# Antibody Fv design against a DUF4258 domain-containing protein

The surface covered by this antibody Fv spans helices, strands and loops of a DUF4258 domain-containing protein from Pseudomonadota. Every structure and outcome here is computed, and none comes from measurement.

Target sequence: MDYRLTPHAAARIAERAIPADWLDATLQEPGQLVELANPRCEYRRVFVRGGRRLLLRVVCEGDLVITALLTSKLAKYGVPES

Starting Fv: VH: QVQLVQSGAEVKKPGESVKVSCKASGYTFIDYAIHWVRQAPGQGLEWMGWIDPEIDETQYNEKFKGRVTITADKSTSTAYMELSSLRSEDTAVYYCARGEDGLDYWGQGTTVTVSS VL: DIQMTQSPSSLSASVGDRVTITCKASQNINDDLAWYQQKPGKAPKLLISSVNKLHSGVPSRFSGSGSGTDFTLTISSLQPEDFATYFCQQDYKNPYTFGQGTKVEIK

This is the structural model for those sequences.
């Protein structure tokens, strides 16, 4: 999907060192898509960096990326540990 | 220096509600979750829930299902916890705490006493 | 709910003693375990997160170890200011439960 970043989202992506290809993959082929309070959705996908599983969480309103978060706490978000 | 300052002590009757505030300073408020933890007199610690103020995401301990509401006001860097339908067993010190990996900074605690 | 069981519930020790407190989870929590110190009338204070990550400003006599379900807090040489109650907490799965506490008292 084509998408746009808010200034806040762009800052978080840079600050959290989120690769552009991870963001693209999460929005095009998410492992999970979660509906939040309308009109928000959250796209989730697991990646591996340095032998560690990480969950990328991308919060959107339509094609507008509001923020992106990166966490190693996969169980908190209903992702199997293995 | 990171600081969490809570509202003052409350005395309530059964069936009433209480709303405790937690004002954060010394860091960027939306960068960290705020948790709420309570401690009844002479007892251990009980996790109540948390909020991520960046996206207003919350989780609650199901034990308090329907009675606890956690909110945040980004403009004042303040988190709130409201507990409704109070019972005598809700008498406790209520703490807010910041953290992503462990609860690294805690408020001073707010004593809520529920008595008839 | 994941039950966190601490042992012992209380202990008496002298300044200079090595103290070991254990925390057992009712199921695997990976490394999602923290240790806190609490003195009477005060908020808890973070000592260790992620099993063995010493929090800034915490003396090096505190250490943590373990994985999965069995975890240990060790105080290598007990000091007068270490007489307190200690709690473990898991943050693996909601509700993020605490252990019942271990009171460390002067002998």
């Amino acid at each position: 999907m084509d998408y746009r970043l808010t200034p806040h989202a762009a800052a978080r992506i840079a600050e959290r060192a989120i690769p552009a290809d991870w963001l693209d993959a999460t929005l095009q082929e998410p492992g999970q898509l979660v509906e939040l309070a309308n009109p928000r959705c959250e796209y989730r996908r697991v990646f591996v960096r340095g032998g560690r599983r990480l969950l990328l969480r991308v919060v959107c309103e339509g094609d507008l990326v509001i923020t992106a978060l990166l966490t190693s706490k996969l169980a908190k978000y209903g992702v199997p540990e293995s | 220096q990171v600081q969490l300052v809570q509202s003052g002590a409350e005395v309530k009757k059964p069936g009433e509600s209480v709303k405790v505030s937690c004002k954060a300073s010394g860091y960027t408020f939306i960068d960290y979750a705020i948790h709420w933890v309570r401690q009844a007199p002479g007892q251990g610690l009980e996790w109540m829930g948390w909020i991520d103020p960046e996206i207003d995401e919350t989780q609650y301990n199901e034990k308090f299902k329907g009675r606890v509401t956690i909110t945040a006001d980004k403009s004042t860097s303040t988190a709130y916890m409201e507990l409704s339908s109070l019972r005598s067993e809700d008498t406790a010190v209520y703490y807010c705490a910041r953290g992503e990996d462990g609860l690294d900074y805690w408020g001073q605690g707010t004593t809520v006493t529920v008595s008839s | 709910d994941i039950q966190m069981t601490q042992s012992p519930s209380s202990l008496s020790a002298s300044v200079g003693d090595r103290v070991t407190i254990t925390c057992k989870a009712s199921q695997n929590i990976n490394d999602d375990l923290a240790w806190y110190q609490q003195k009477p009338g005060k908020a808890p204070k973070l000592l260790i997160s992620s099993v063995n990550k010493l929090h800034s400003g915490v003396p090096s006599r505190f250490s943590g170890s373990g994985s999965g379900t069995d975890f240990t807090l060790t105080i290598s040489s007990l000091q007068p200011e270490d007489f307190a109650t200690y709690f473990c907490q898991q943050d693996y799965k909601n509700p993020y439960t605490f252990g019942q506490g271990t009171k460390v008292e002067i002998k």

HC and LC denote the binder's heavy and light chains, each numbered sequentially rather than by an antibody scheme. Each trial is made on, and compared with, the incumbent, the best design so far. The starting Fv has no reliable placement on the target.

## 1. LC N30->L

LC N30, in CDR-L1, has no assignable contact. Exchanging its amide for a hydrophobic side chain is predicted to weaken binding. The variant's placement is also uncertain, so contacts offer no explanation.

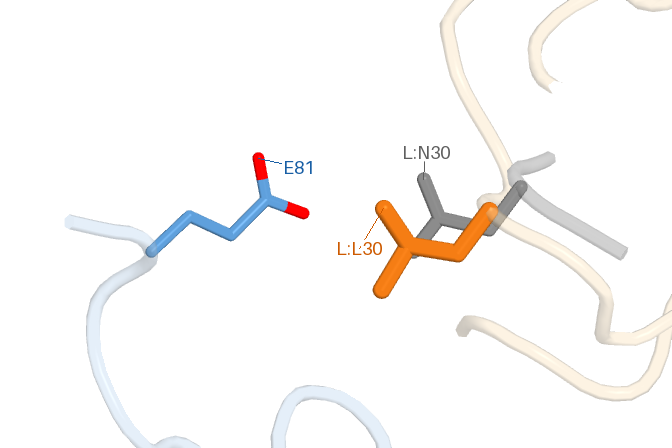
LC N30->L is shown near target E81, with the old side chain gray, the new one orange and target residues blue. Throughout, dashed lines are the polar contacts of just the one model drawn; a bond that most other predictions lack is treated as absent in the text.

## 2. HC D31->E + HC D101->G

These replacements lengthen an acid in CDR-H1 and remove one from CDR-H3, neither with a known partner. The pair is expected to hurt. No dependable pose emerges, and this trial cannot separate the two effects.

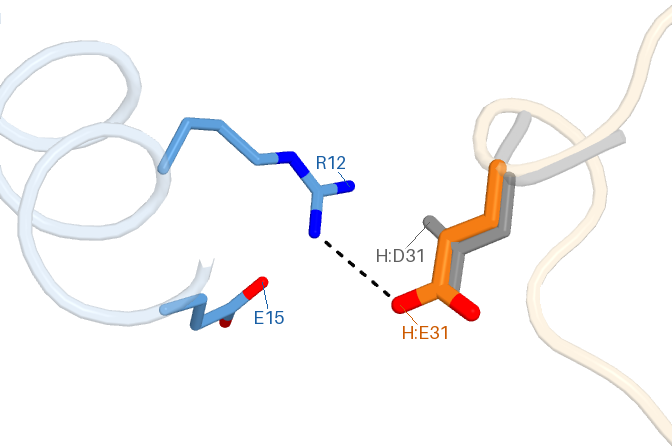
HC D31->E is shown with target R12 and E15.

## 3. LC Y92->I

A branched aliphatic side chain replaces a CDR-L3 tyrosine whose contacts are unresolved. Predicted binding is reduced. The ring or its hydroxyl may matter, though the variant gives no firm pose in which to check.

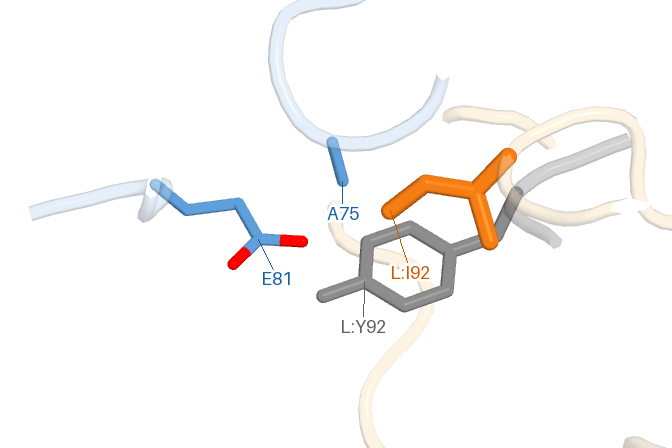
LC Y92->I is shown with target A75 and E81.

## 4. HC D31->E + HC E54->R

The longer acid at HC 31 now accompanies a charge reversal in CDR-H2, with neither original residue reliably placed. The combination is predicted to be harmful. Docking stays uncertain, and either replacement could be responsible.

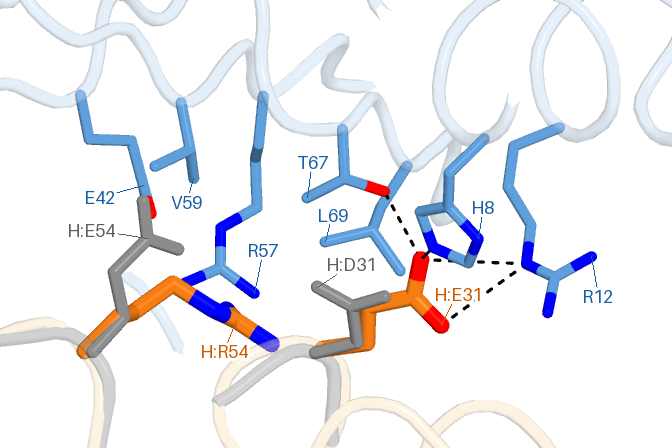
HC D31->E + HC E54->R is shown near target H8, R12, E42, R57, V59, T67 and L69, with the old binder laid onto the new pose.

## 5. LC D91->E

LC D91, in CDR-L3 and without an established partner, gains one methylene group. Predicted binding is essentially unchanged, and the incumbent stays. The pose remains unsettled, but keeping the charge plausibly makes the extra length tolerable.

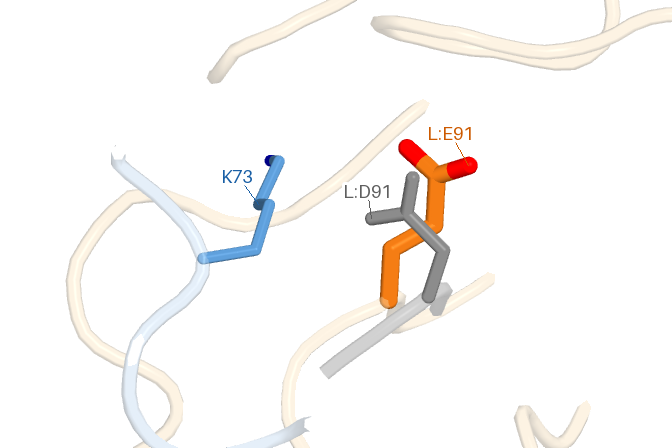
LC D91->E is shown with target K73.

## 6. LC D91->E + LC Y92->L

The same extension is paired with leucine in place of the neighboring tyrosine; neither old residue has defined contacts. Together they are predicted to weaken binding, again without a trustworthy pose. Since LC D91->E alone is neutral and isoleucine at LC 92 is unfavorable, loss of the tyrosine is the likelier cause.

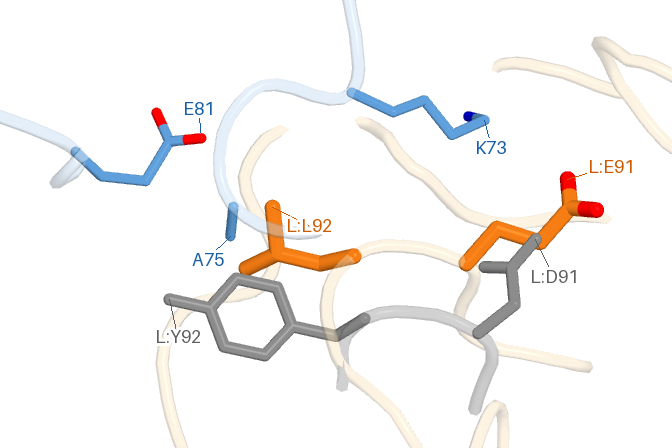
LC D91->E + LC Y92->L is shown with target K73, A75 and E81.

## 7. HC E54->L + HC E57->I

Two CDR-H2 glutamates with undetermined contacts become hydrophobic. This is expected to hurt binding. No new contacts can be assigned, but the loop may need at least one of its lost charges.

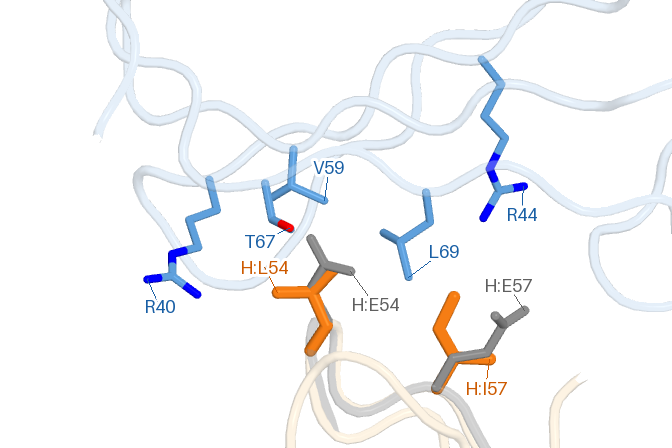
HC E54->L + HC E57->I is shown near target R40, R44, V59, T67 and L69, with the old binder laid onto the new pose.

## 8. HC D101->G

This trial removes only the CDR-H3 aspartate side chain, which has no identified partner. The replacement is predicted to be harmless, with no gain to displace the incumbent. Although the pose is still unresolved, this suggests that the loss in trial 2 comes from HC D31->E or from the combination.

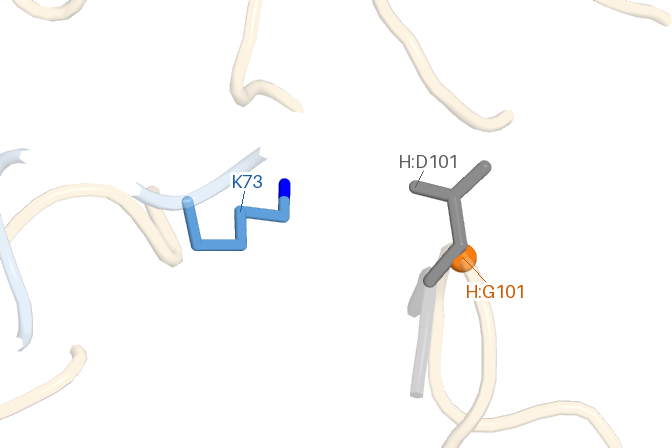
HC D101->G is shown with target K73.

## 9. HC E54->M + HC E57->S

The two unplaced CDR-H2 glutamates give way to a flexible nonpolar residue and a small polar one. Predicted binding is reduced, and the Fv still lacks a settled position. Trials 7 and 9 both remove the two carboxylates, which points to lost charge as a shared cause.

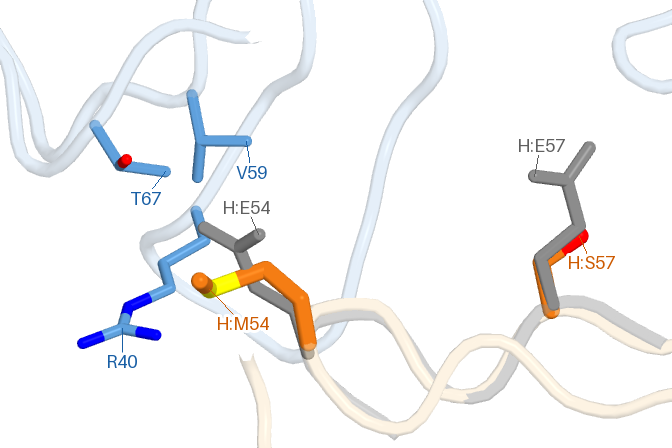
HC E54->M + HC E57->S is shown near target R40, V59 and T67, with the old binder laid onto the new pose.

## 10. HC E54->K

Here HC E54, with no firm contacts, alone becomes basic. The reversal is predicted to be harmful. No reliable pose shows why, but every variant lacking this glutamate fares worse, consistent with a preference for an acid here.

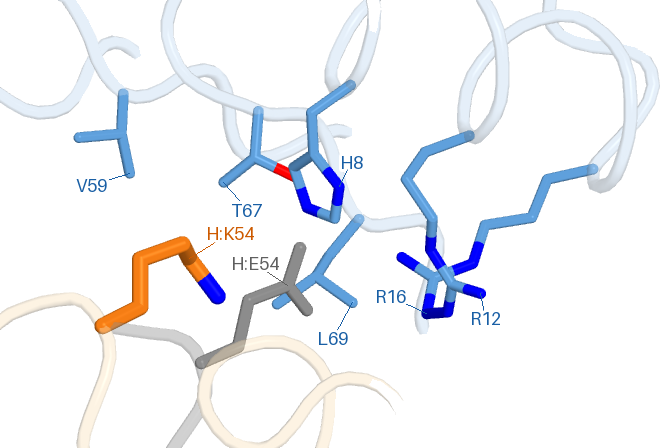
HC E54->K is shown with target H8, R12, R16, V59, T67 and L69.

## 11. HC A33->E

A CDR-H1 alanine with no assignable contact becomes a longer, acidic residue. This is predicted to strengthen binding greatly, and the variant becomes the incumbent. The Fv now adopts a well-defined pose, in which HC E33 forms a salt bridge with target K76, a helical residue. Alanine cannot pair with a lysine's charge, so the new carboxylate probably supplies an anchor that fixes the orientation.

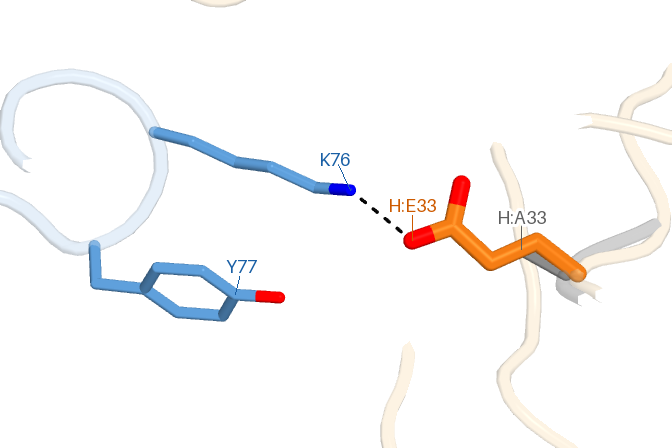
HC A33->E is shown with target K76 and Y77.

## 12. LC N30->S

In the new incumbent, LC N30 only grazes target E81, in a loop. With serine, predicted binding is about the same, and the replacement is not kept. LC S30 makes no persistent contact, suggesting that the marginal touch contributes little.

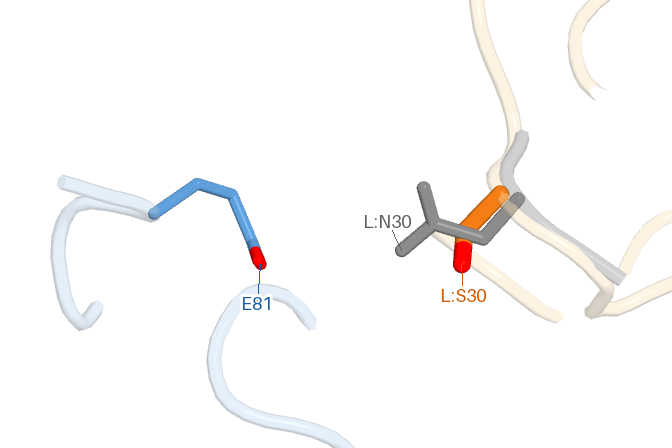
LC N30->S is shown with target E81.

## 13. HC D52->F + HC G102->A

HC D52, in CDR-H2, brushes target L69 on a strand, while HC G102, in CDR-H3, has no lasting contact. The pair is expected to help, and both replacements are carried forward.

HC F52 packs against target L69, a better match for leucine than a carboxylate. HC A102 still makes no stable contact, but nearby the HC E100 backbone gains a hydrogen bond to target K76, and HC D101 gains a salt bridge with target K73. Alanine may steady the loop, although neither replacement is tested alone.

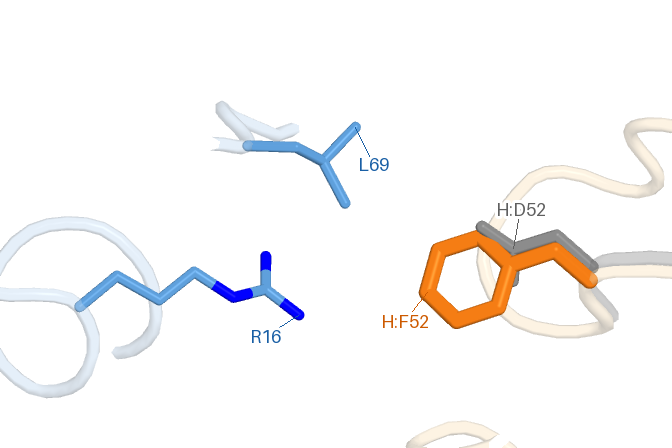
HC D52->F is shown with target R16 and L69.

## 14. HC E100->N + LC Y96->W

HC E100 bonds to target K76 through its backbone, and LC Y96, in CDR-L3, touches the same lysine only lightly. Predicted binding is improved, making this variant the incumbent.

HC N100 keeps the backbone hydrogen bond, which needs no particular side chain. LC W96 packs against target K76, its larger ring probably covering more of the lysine's aliphatic stem. A close approach of like charges, between HC E57 and target E42, also disappears. The gain cannot be assigned to either replacement alone.

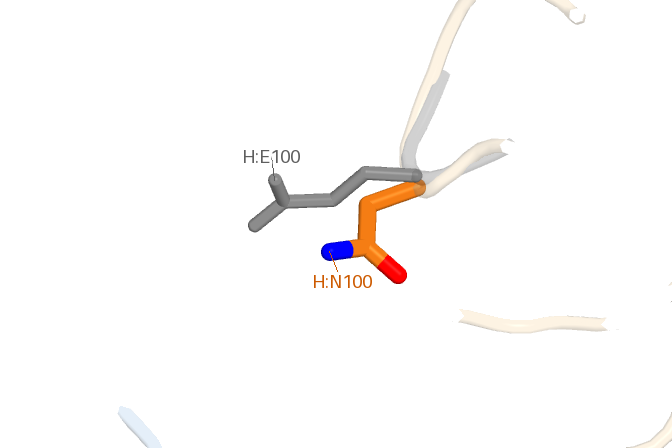
HC E100->N is shown, with no target residue close enough to be drawn.

## 15. HC D31->L + HC I55->E

HC D31 forms a salt bridge with target R12 on a helix, and HC I55, in CDR-H2, packs against target V59 on a strand. The replacements are predicted to weaken binding severely, and the incumbent stands. The defined pose is lost. Leucine cannot pair with arginine, and glutamate suits a valine surface poorly, so either mismatch, or both, may be responsible.

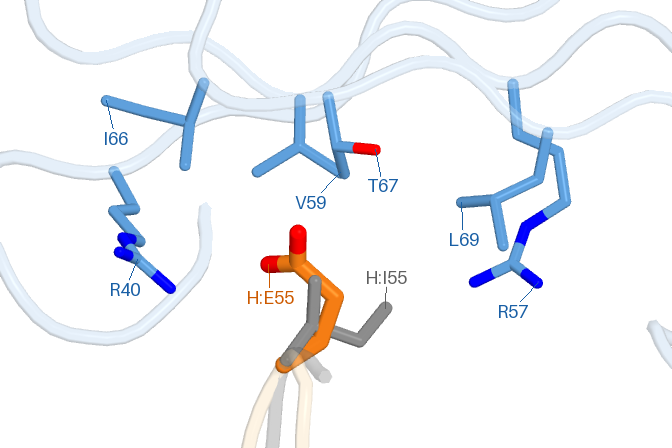
HC I55->E is shown near target R40, R57, V59, I66, T67 and L69, with the variant laid onto the earlier design's pose.

## Final design

The best design, from trial 14, carries HC A33->E + HC D52->F + HC E100->N + HC G102->A + LC Y96->W. Its interface is confidently modelled, and its predicted binding is far better than that of the starting Fv.

Final Fv: VH: QVQLVQSGAEVKKPGESVKVSCKASGYTFIDYEIHWVRQAPGQGLEWMGWIFPEIDETQYNEKFKGRVTITADKSTSTAYMELSSLRSEDTAVYYCARGNDALDYWGQGTTVTVSS VL: DIQMTQSPSSLSASVGDRVTITCKASQNINDDLAWYQQKPGKAPKLLISSVNKLHSGVPSRFSGSGSGTDFTLTISSLQPEDFATYFCQQDYKNPWTFGQGTKVEIK

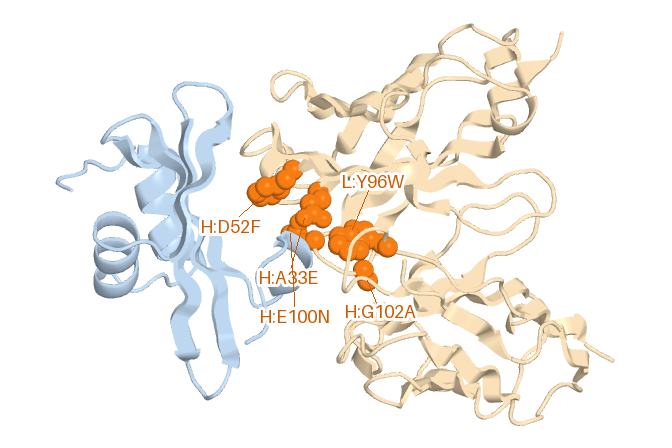
The whole final complex is shown with the target pale blue, the binder pale orange and side chains that differ from the start as orange spheres.

## What the target favors

The predictions favor acids facing the target's basic residues. The clearest case is HC E33 against target K76, a lysine also flanked by HC W50 and LC W96 and hydrogen-bonded by HC Q59 and the HC N100 backbone. HC E54 pairs with target R12 and R16 and hydrogen-bonds to target H8 and T67. HC D31 also meets target R12, and HC E57 meets target R57. Target K73 draws LC D32, LC D91 and HC D101, although the last is dispensable in the starting Fv.

Nonpolar spots favor hydrophobic or aromatic partners: HC F52 on target L69, HC I55 on target V59 and LC Y92 on target A75.

The predictions argue against basic or nonpolar residues at HC 54, aliphatic residues at LC 92 and leucine at LC 30, though these comparisons predate a defined pose and most HC 54 variants carry a second replacement. Above all, they disfavor giving up the acid at HC 31 and the hydrophobic side chain at HC 55 together.